Our target is glucosamine 6-phosphate N-acetyltransferase from the fission yeast Schizosaccharomyces pombe. The site we are looking at combines the exposed edge of a beta strand with a neighboring helix, whose face is largely hydrophobic.

Here is the target sequence: MKKDFHSTYYIIVVEDLESHHVIGTATLFLERKFLRGKGICGHIEEVIVHPDHQRKAIGKLMVLTLIKLAFSLNSYKVILDCSDSNVGFYEKCGLSRAGIEMKKYASHSII

And here is our starting design, a minibinder of 79 residues: MSRYEAEKLGYTVVSIRIIDDDLLEDLEAVERALEEVRSRPDPRRVIVKLEIVSSSGEVVAVKIFPPGYTLEEVLEAFR

Co-folded model of the target and the binder:
């Protein structure tokens, strides 16, 4: 389990070089889909910018970098899930609305 | 994580410094870095570092860790 996580998992970090603090992180997970030759789907997860550095350029830079990385690694698409309040941000990063996230928690019925 | 720390672990650091943080120029630098990663003998052992100086003087480093890193190695990059 952990070995597979490390094998398909890219971590991006933004560090402020004056303070040496991490001010942004995000991850890219490559899902290998072999049904009908679909190849690789990239998943962007856990995009976080430190509250004191919440400048849209840092977040956009991280997201766009991971998109380019995913395509350079032969992903045919990149997807993510976000809150309604973040849709505009990701649209500015070039992503399009596609579908609605559906969830089921352990011990919880779908509403 | 410094270049020497990464090389001590057997990784190659591709480093590019960007002055003037126009987002389009930043993305072009990312593309150049990714092209260099693919040309390396072992792309899975390459760490990309982009040093960006904003017009306001803020300097940041963007680091991309390839697959094959252990959790411990990733955590040590920030110590």
């Amino acid at each position: 389990m952990k070995k597979d996580f490390h094998s398909t998992y890219y971590i991006i970090v933004v560090e402020d070089l004056e303070s040496h603090h991490v001010i942004g992180t995000a991850t890219l997970f490559l899902e290998r889909k072999f049904l009908r030759g679909k190849g690789i789907c990239g998943h962007i997860e856990e995009v976080i910018v430190h509250p004191d550095h919440q400048r849209k350029a840092i977040g956009k830079l991280m997201v766009l970098t991971l998109i380019k990385l995913a395509f350079s690694l032969n992903s045919y698409k990149v997807i993510l899930d976000c809150s309604d309040s973040n849709v505009g941000f990701y649209e500015k990063c070039g992503l399009s609305r596609a579908g609605i996230e559906m969830k089921k928690y352990a011990s919880h019925s779908i509403i | 994580m410094s270049r020497y720390e990464a090389e001590k672990l057997g990784y190659t650091v591709v480093s590019i410094r960007i002055i003037d943080d126009d987002l389009l120029e930043d993305l072009e630098a990312v593309e150049r870095a990714l092209e260099e990663v693919r040309s390396r003998p072992d792309p899975r052992r390459v760490i990309v570092k982009l040093e960006i100086v904003s017009s306001s003087g803020e300097v940041v480093a963007v680091k991309i860790f390839p697959p094959g890193y252990t959790l411990e190695e990733v955590l040590e990059a920030f110590r």

Every structure and outcome you will meet is computed, and nothing has been measured.

In the starting model, the binder's third strand pairs with the target's exposed strand. Binder residues V59, A61, K63 and F65 form backbone hydrogen bonds with target residues L17, E15, V13 and I11, respectively. Alongside, the binder's second helix lays L23, L27, V30 and L34 against the target helix, from K60 to L69. Each round makes one or two substitutions in the best design so far, which I'll call the current lead.

We begin with R3N, in the binder's first helix. One would expect this variant to bind about as tightly as the current lead. Neither arginine nor asparagine keeps any lasting contact with the target. A salt bridge between binder E58 and target R55 disappears elsewhere, at no apparent cost. We keep the starting design, as we keep the lead in any tie.

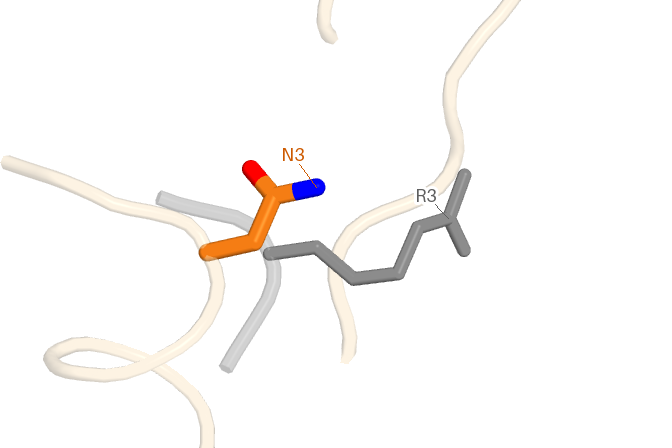
R3N is shown with the old side chain in gray and the new in orange; target residues, blue in these close-ups, are too distant to appear here. In every panel, a dashed line is a polar contact in that particular model; the text follows the consensus of the predictions, so the two can differ.

The next round pairs E51F, in the second strand, with V60N, in the third. Owing to these substitutions, the complex is predicted to weaken. Originally, E51 rests against target L17 and V60 against target V14, but the variant cannot be placed reliably on the target. Either the bulky ring or the polar amide could be responsible, and we keep neither.

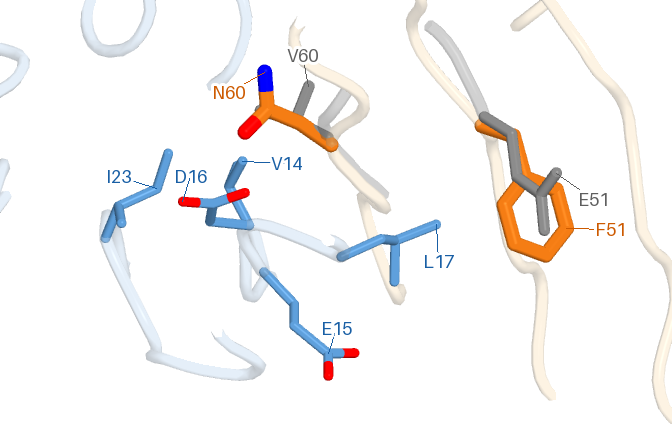
V60N and E51F appear with target V14, E15, D16, L17 and I23.

Now we reverse a charge in the third strand with E58R. The variant's affinity is estimated to be close to that of the current lead. Glutamate forms a salt bridge with target R55, while arginine forms one with target D16. With both charges within reach, this position seems simply to trade partners, and the lead stands.

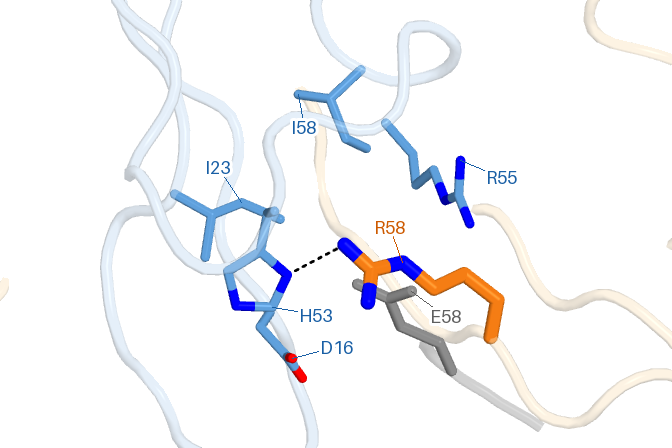
E58R is shown among target D16, I23, H53, R55 and I58.

Next come L27K, in the second helix, and P66Y, in the loop after the third strand. As a result of the pair, predicted affinity decreases sharply. L27 lies against target L64 and K68, whereas P66 only grazes target Y9 and Y10. The variant has no dependable binding arrangement. A lysine would plausibly give up hydrophobic packing and repel K68, but losing the proline could also unsettle the loop. Both are dropped.

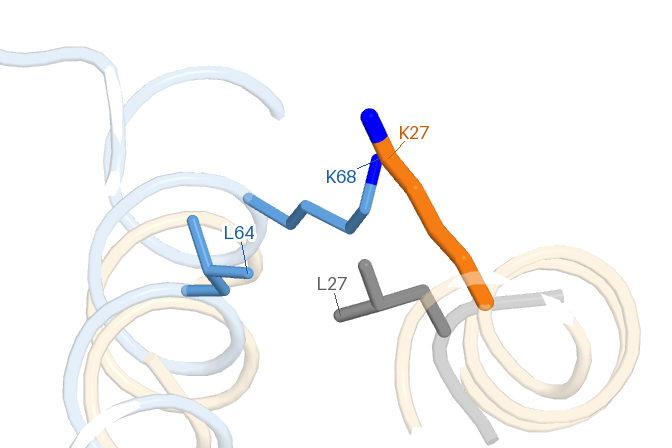
L27K is overlaid on the earlier design's pose, beside target L64 and K68.

We return to the third strand for G57K and A61H. Engineered into the current lead, they loosen modelled binding. G57 just brushes target E18, while A61 bonds to the backbone of target E15 and tucks its methyl group against L17. The variant's placement is uncertain. Histidine may crowd the paired strands, although we cannot separate its effect from the lysine's, and neither goes forward.

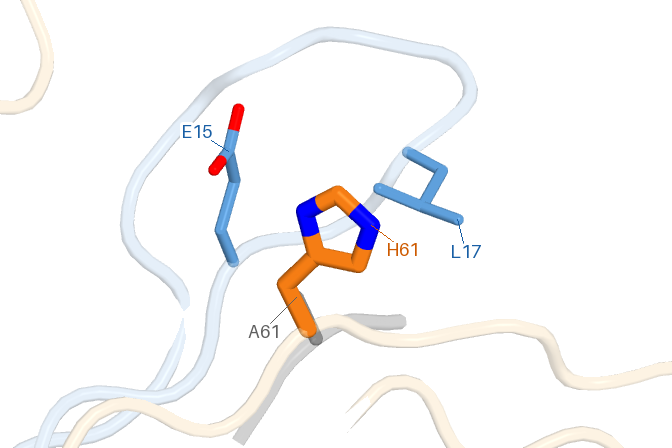
A61H is drawn with target E15 and L17.

What about E51F by itself? One would expect this variant to bind far more weakly than the current lead. Where glutamate leans on target L17, a phenylalanine might look attractive, yet no convincing complex emerges. So this substitution is harmful in the model without V60N, and we discard it. The contacts don't explain why it fares worse alone.

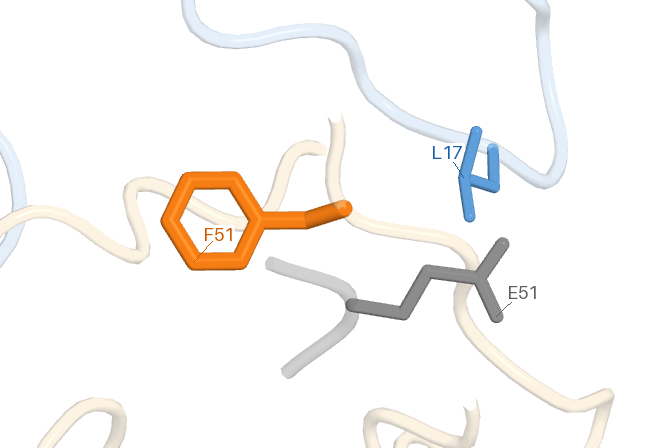
E51F is overlaid on the earlier design's pose, next to target L17.

V62I adds a carbon to a side chain in the third strand. With this substitution, the complex is predicted to stay about as stable as before. Isoleucine meets target I12 and L61, just as valine does. There appears to be room for the extra carbon but no reward for it, so valine stays.

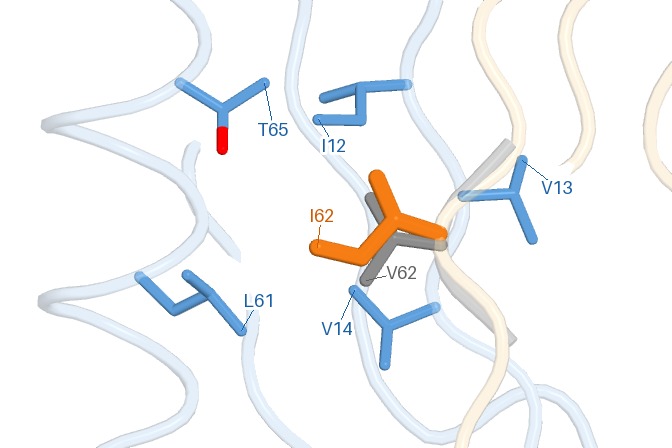
V62I is shown with target I12, V13, V14, L61 and T65.

Back in the second helix, we try L27P. The variant's affinity is estimated to be lower than that of the current lead. The leucine that lies against target L64 and K68 is gone, and the model no longer settles on a docking position. Proline lacks both leucine's reach and the backbone hydrogen a helix needs, so packing and helix shape may both suffer. We keep leucine.

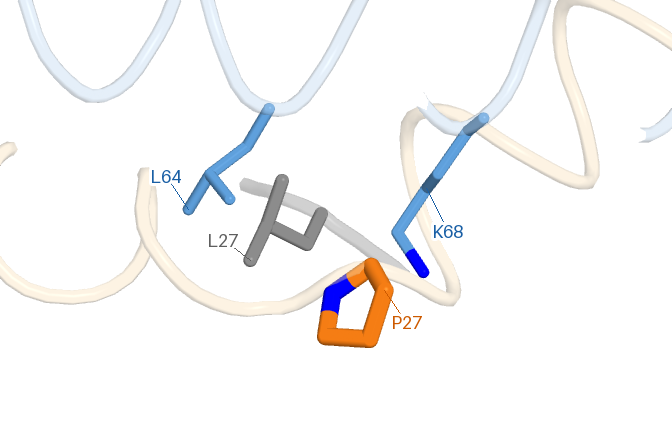
L27P is overlaid on the earlier design's pose, with target L64 and K68.

F78W enlarges an aromatic residue in the third helix. After this substitution, predicted affinity holds. Phenylalanine sits against target V13 and V22, while tryptophan only skims target E15. That packing can apparently be given up cheaply, but nothing is gained and the lead is unchanged.

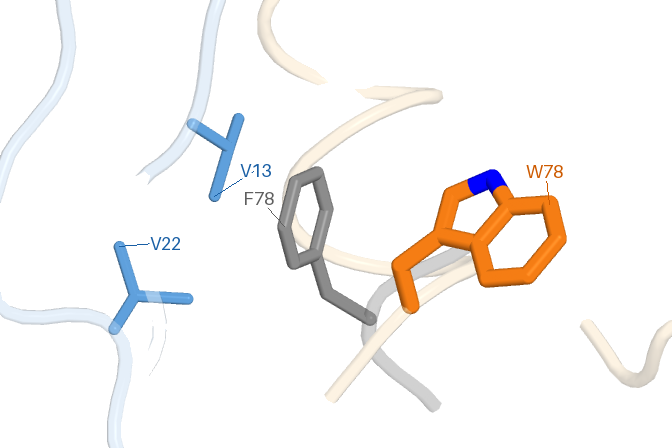
F78W appears beside target V13 and V22.

Now consider P67L, in the loop after the third strand. Engineered into the current lead, it is predicted to loosen binding. Proline rests on target Y10, and with leucine the binder's position becomes unclear. Proline often pairs well with aromatic rings and also restrains the backbone, and leucine may replace neither function. We set it aside.

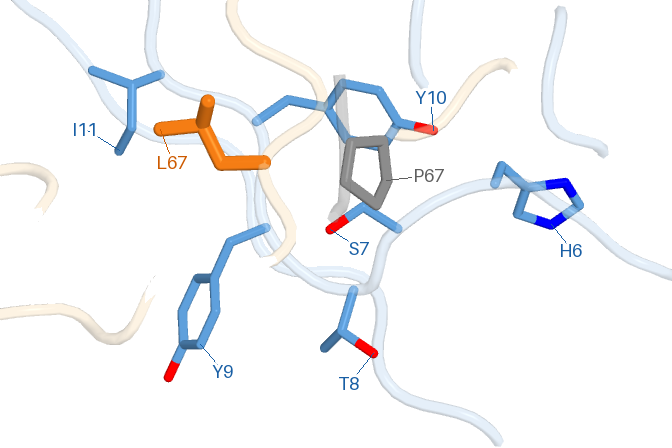
P67L is shown along target residues H6 through I11.

In the same loop, we combine P67S with T70Q. One would expect this variant to bind more weakly than the current lead. T70 has no persistent target contact, P67 has its contact with target Y10, and the variant yields no trustworthy arrangement. Loss of proline would account for both this round and the previous one, though T70Q may contribute. Neither is kept.

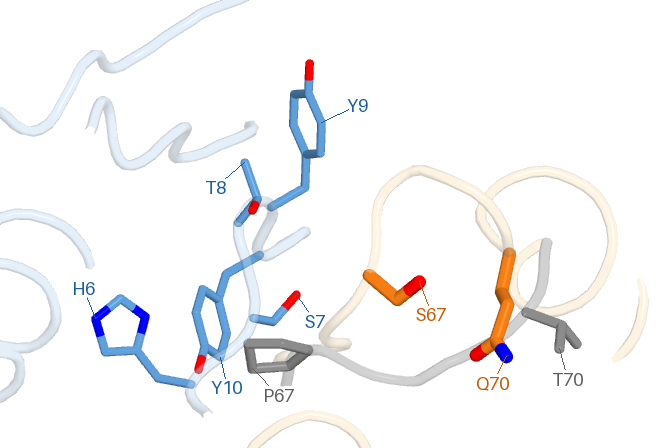
P67S and T70Q appear with target residues H6 through Y10.

A61W puts a large ring in the middle of the pairing strand. Owing to this substitution, the modelled complex weakens. Alanine fits against target L17 while its backbone bonds to target E15; with tryptophan, no clear binding mode is found. Taken with the histidine variant, this suggests limited room here, and alanine remains.

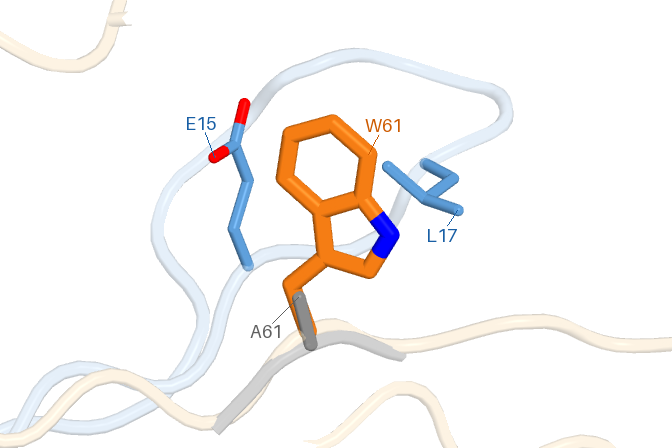
A61W is drawn next to target E15 and L17.

We move to the second strand for S54F. The variant's affinity is estimated to be higher than that of the current lead. Serine makes no consistent contact, but phenylalanine reaches I58 on the target helix. The likely benefit is that the ring covers hydrophobic surface that serine leaves unused. This variant becomes the current lead.

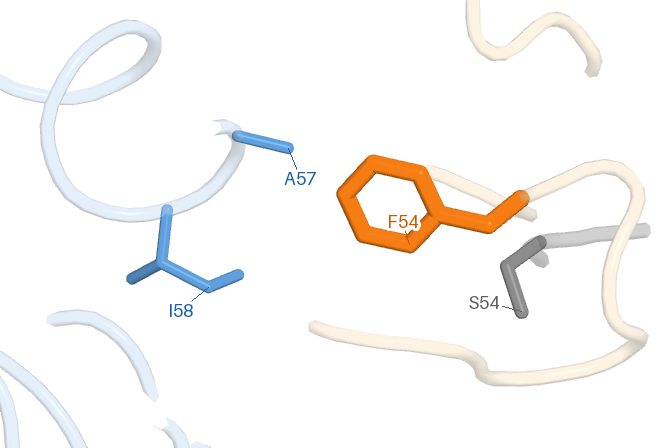
S54F is shown with target A57 and I58.

On that background we try V60E, in the third strand. As a result, computed affinity decreases. Valine's packing against target V14 gives way to a negative charge near target D16, probably a poor exchange. Elsewhere, binder V30 and L34 pick up target L69 and L73, binder R38 loses a hydrogen bond to target S72, and binder E58 is no longer close to D16. We stay with valine.

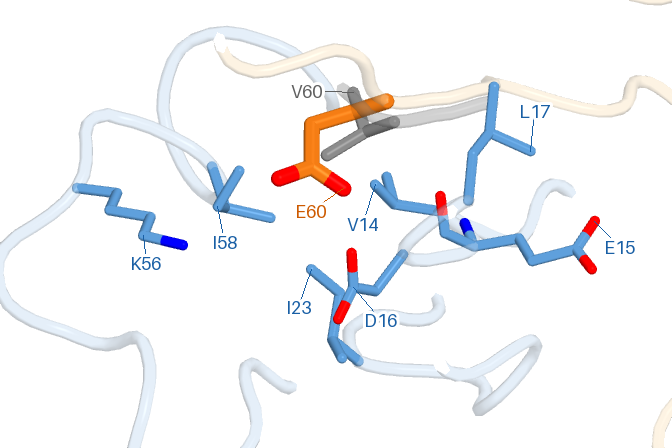
V60E appears among target residues including V14, D16, K56 and I58.

R38F changes the second helix. Engineered into the current lead, it is expected to preserve binding. Arginine's hydrogen bond to the backbone of target S72 is replaced by ring packing against target L69 and S72. Meanwhile, binder L34 shifts from target L69 to T65, binder L27 loses target K68, and binder P67 gains target S7. The exchanges seem to cancel, and arginine stays.

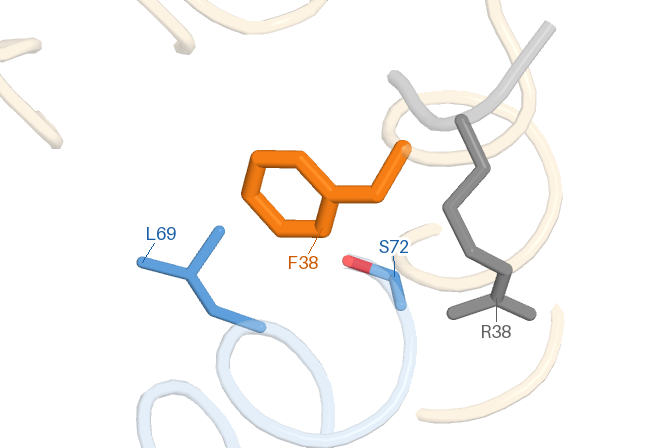
R38F is shown with target L69 and S72, the old binder overlaid on the new pose.

I52V removes a carbon from a side chain in the second strand. One would expect this variant to bind more tightly than the current lead. Both side chains touch target L61, but now binder F54 reaches L61 as well, and binder V30 gains target K68. Perhaps the smaller residue lets its neighbors settle closer to the target helix. We carry I52V forward with S54F.

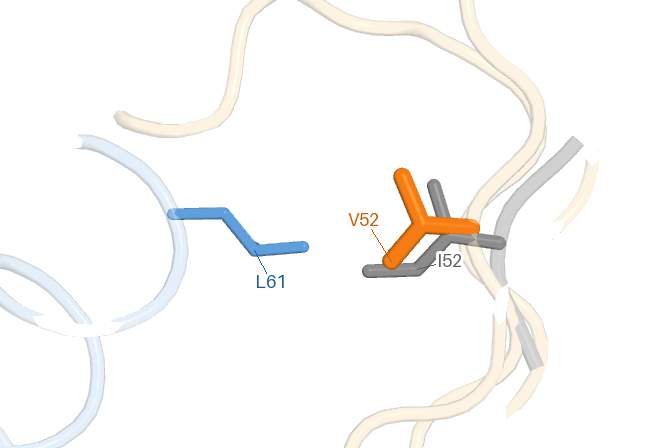
I52V is drawn beside target L61.

Next we pair E5N, in the first helix, with K63Y, in the third strand. Owing to these substitutions, the complex is predicted to strengthen greatly. Position 5 has no stable contact before or after. At position 63, the backbone bond to target V13 survives, and lysine's salt bridge to target E15 gives way to a tyrosine that both hydrogen-bonds to E15 and lies against it. Binder M1 also gains a hydrogen bond to E15, while binder F65 loses its packing with V13. The contacts point toward tyrosine, but neither substitution is tested alone, so the credit belongs to the pair. Both join the lead.

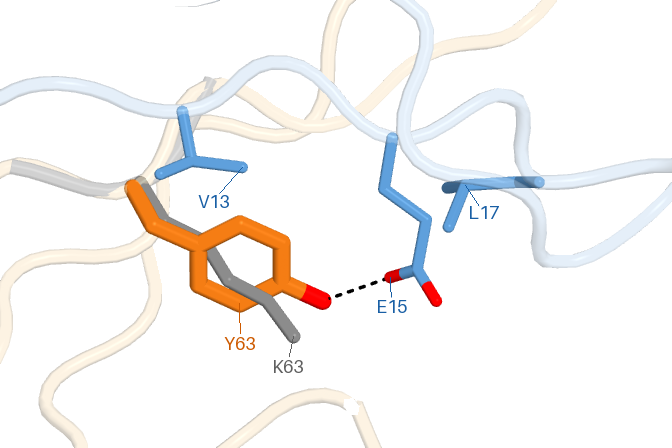
K63Y appears with target V13, E15 and L17.

D20T removes a charge from the first strand. The variant's affinity is estimated to be close to that of the current lead. Neither aspartate nor threonine engages the target in a sustained way, which probably explains the indifference. We leave aspartate in place.

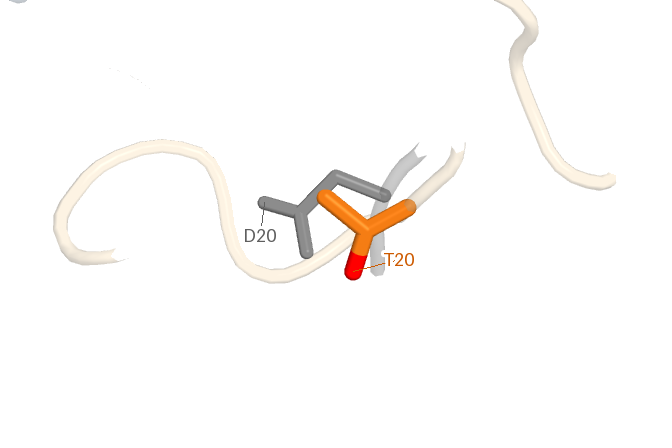
D20T is shown with no target residue near enough to draw.

We now revisit V60E, in a lead that has since acquired I52V, E5N and K63Y. This time, predicted affinity holds. Glutamate again gives up target V14 and sits near the negative charge of target D16, but it also packs against D16 and I58 and forms a salt bridge with target R55. These contacts may offset the penalty seen earlier, a reminder that a substitution's effect depends on its background. With no net gain, valine stays.

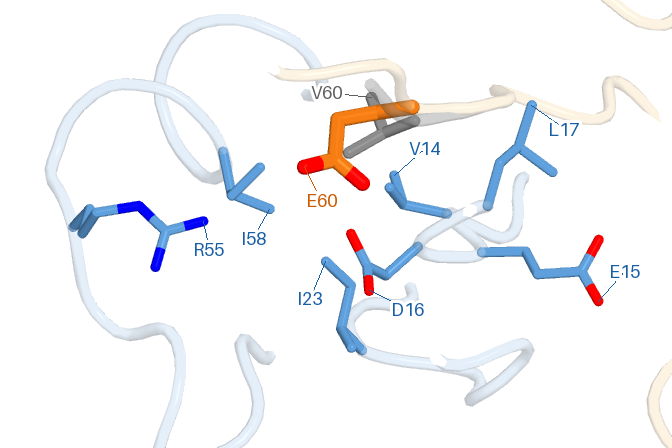
V60E is shown among target residues including V14, D16, R55 and I58.

The best design overall therefore carries E5N, I52V, S54F and K63Y. Its interface is modelled with confidence, and it is predicted to bind far more tightly than the starting design.

Here is its sequence: MSRYNAEKLGYTVVSIRIIDDDLLEDLEAVERALEEVRSRPDPRRVIVKLEVVFSSGEVVAVYIFPPGYTLEEVLEAFR

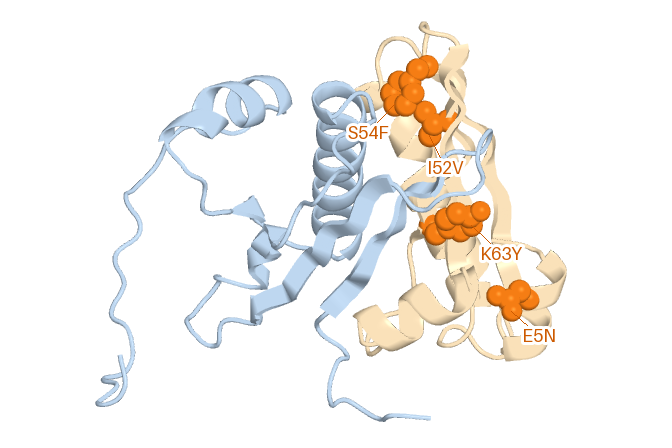
The whole final complex shows the target in pale blue and the binder in pale orange, with side chains that differ from the start as orange spheres.

So what does this target want from a binder? The predictions favor a strand that pairs with target I11 through L17, using the backbone of binder positions 59, 61, 63 and 65. Along it, they favor a small alanine at 61, valine or isoleucine at 62, and valine at 60, where glutamate at best breaks even. Tyrosine at 63, against target E15, is favored in company with asparagine at 5.

Against the target helix, they favor well-fitted hydrophobic side chains: phenylalanine at binder position 54 over target A57, I58 and L61, a compact valine beside it at 52, and leucine at 27 against target L64 and K68. In the final model, binder V30 and L34 extend that surface, while binder E28 and E31 pair with the charge of target K68.

The predictions argue against large rings at binder position 61, phenylalanine at 51, and replacing the leucine at 27 or the proline at 67. The swaps tried at 3, 20, 38, 58 and 78 make little difference. Added bulk seems to pay where there is open surface for it to cover, and right next door a smaller side chain can be the better fit.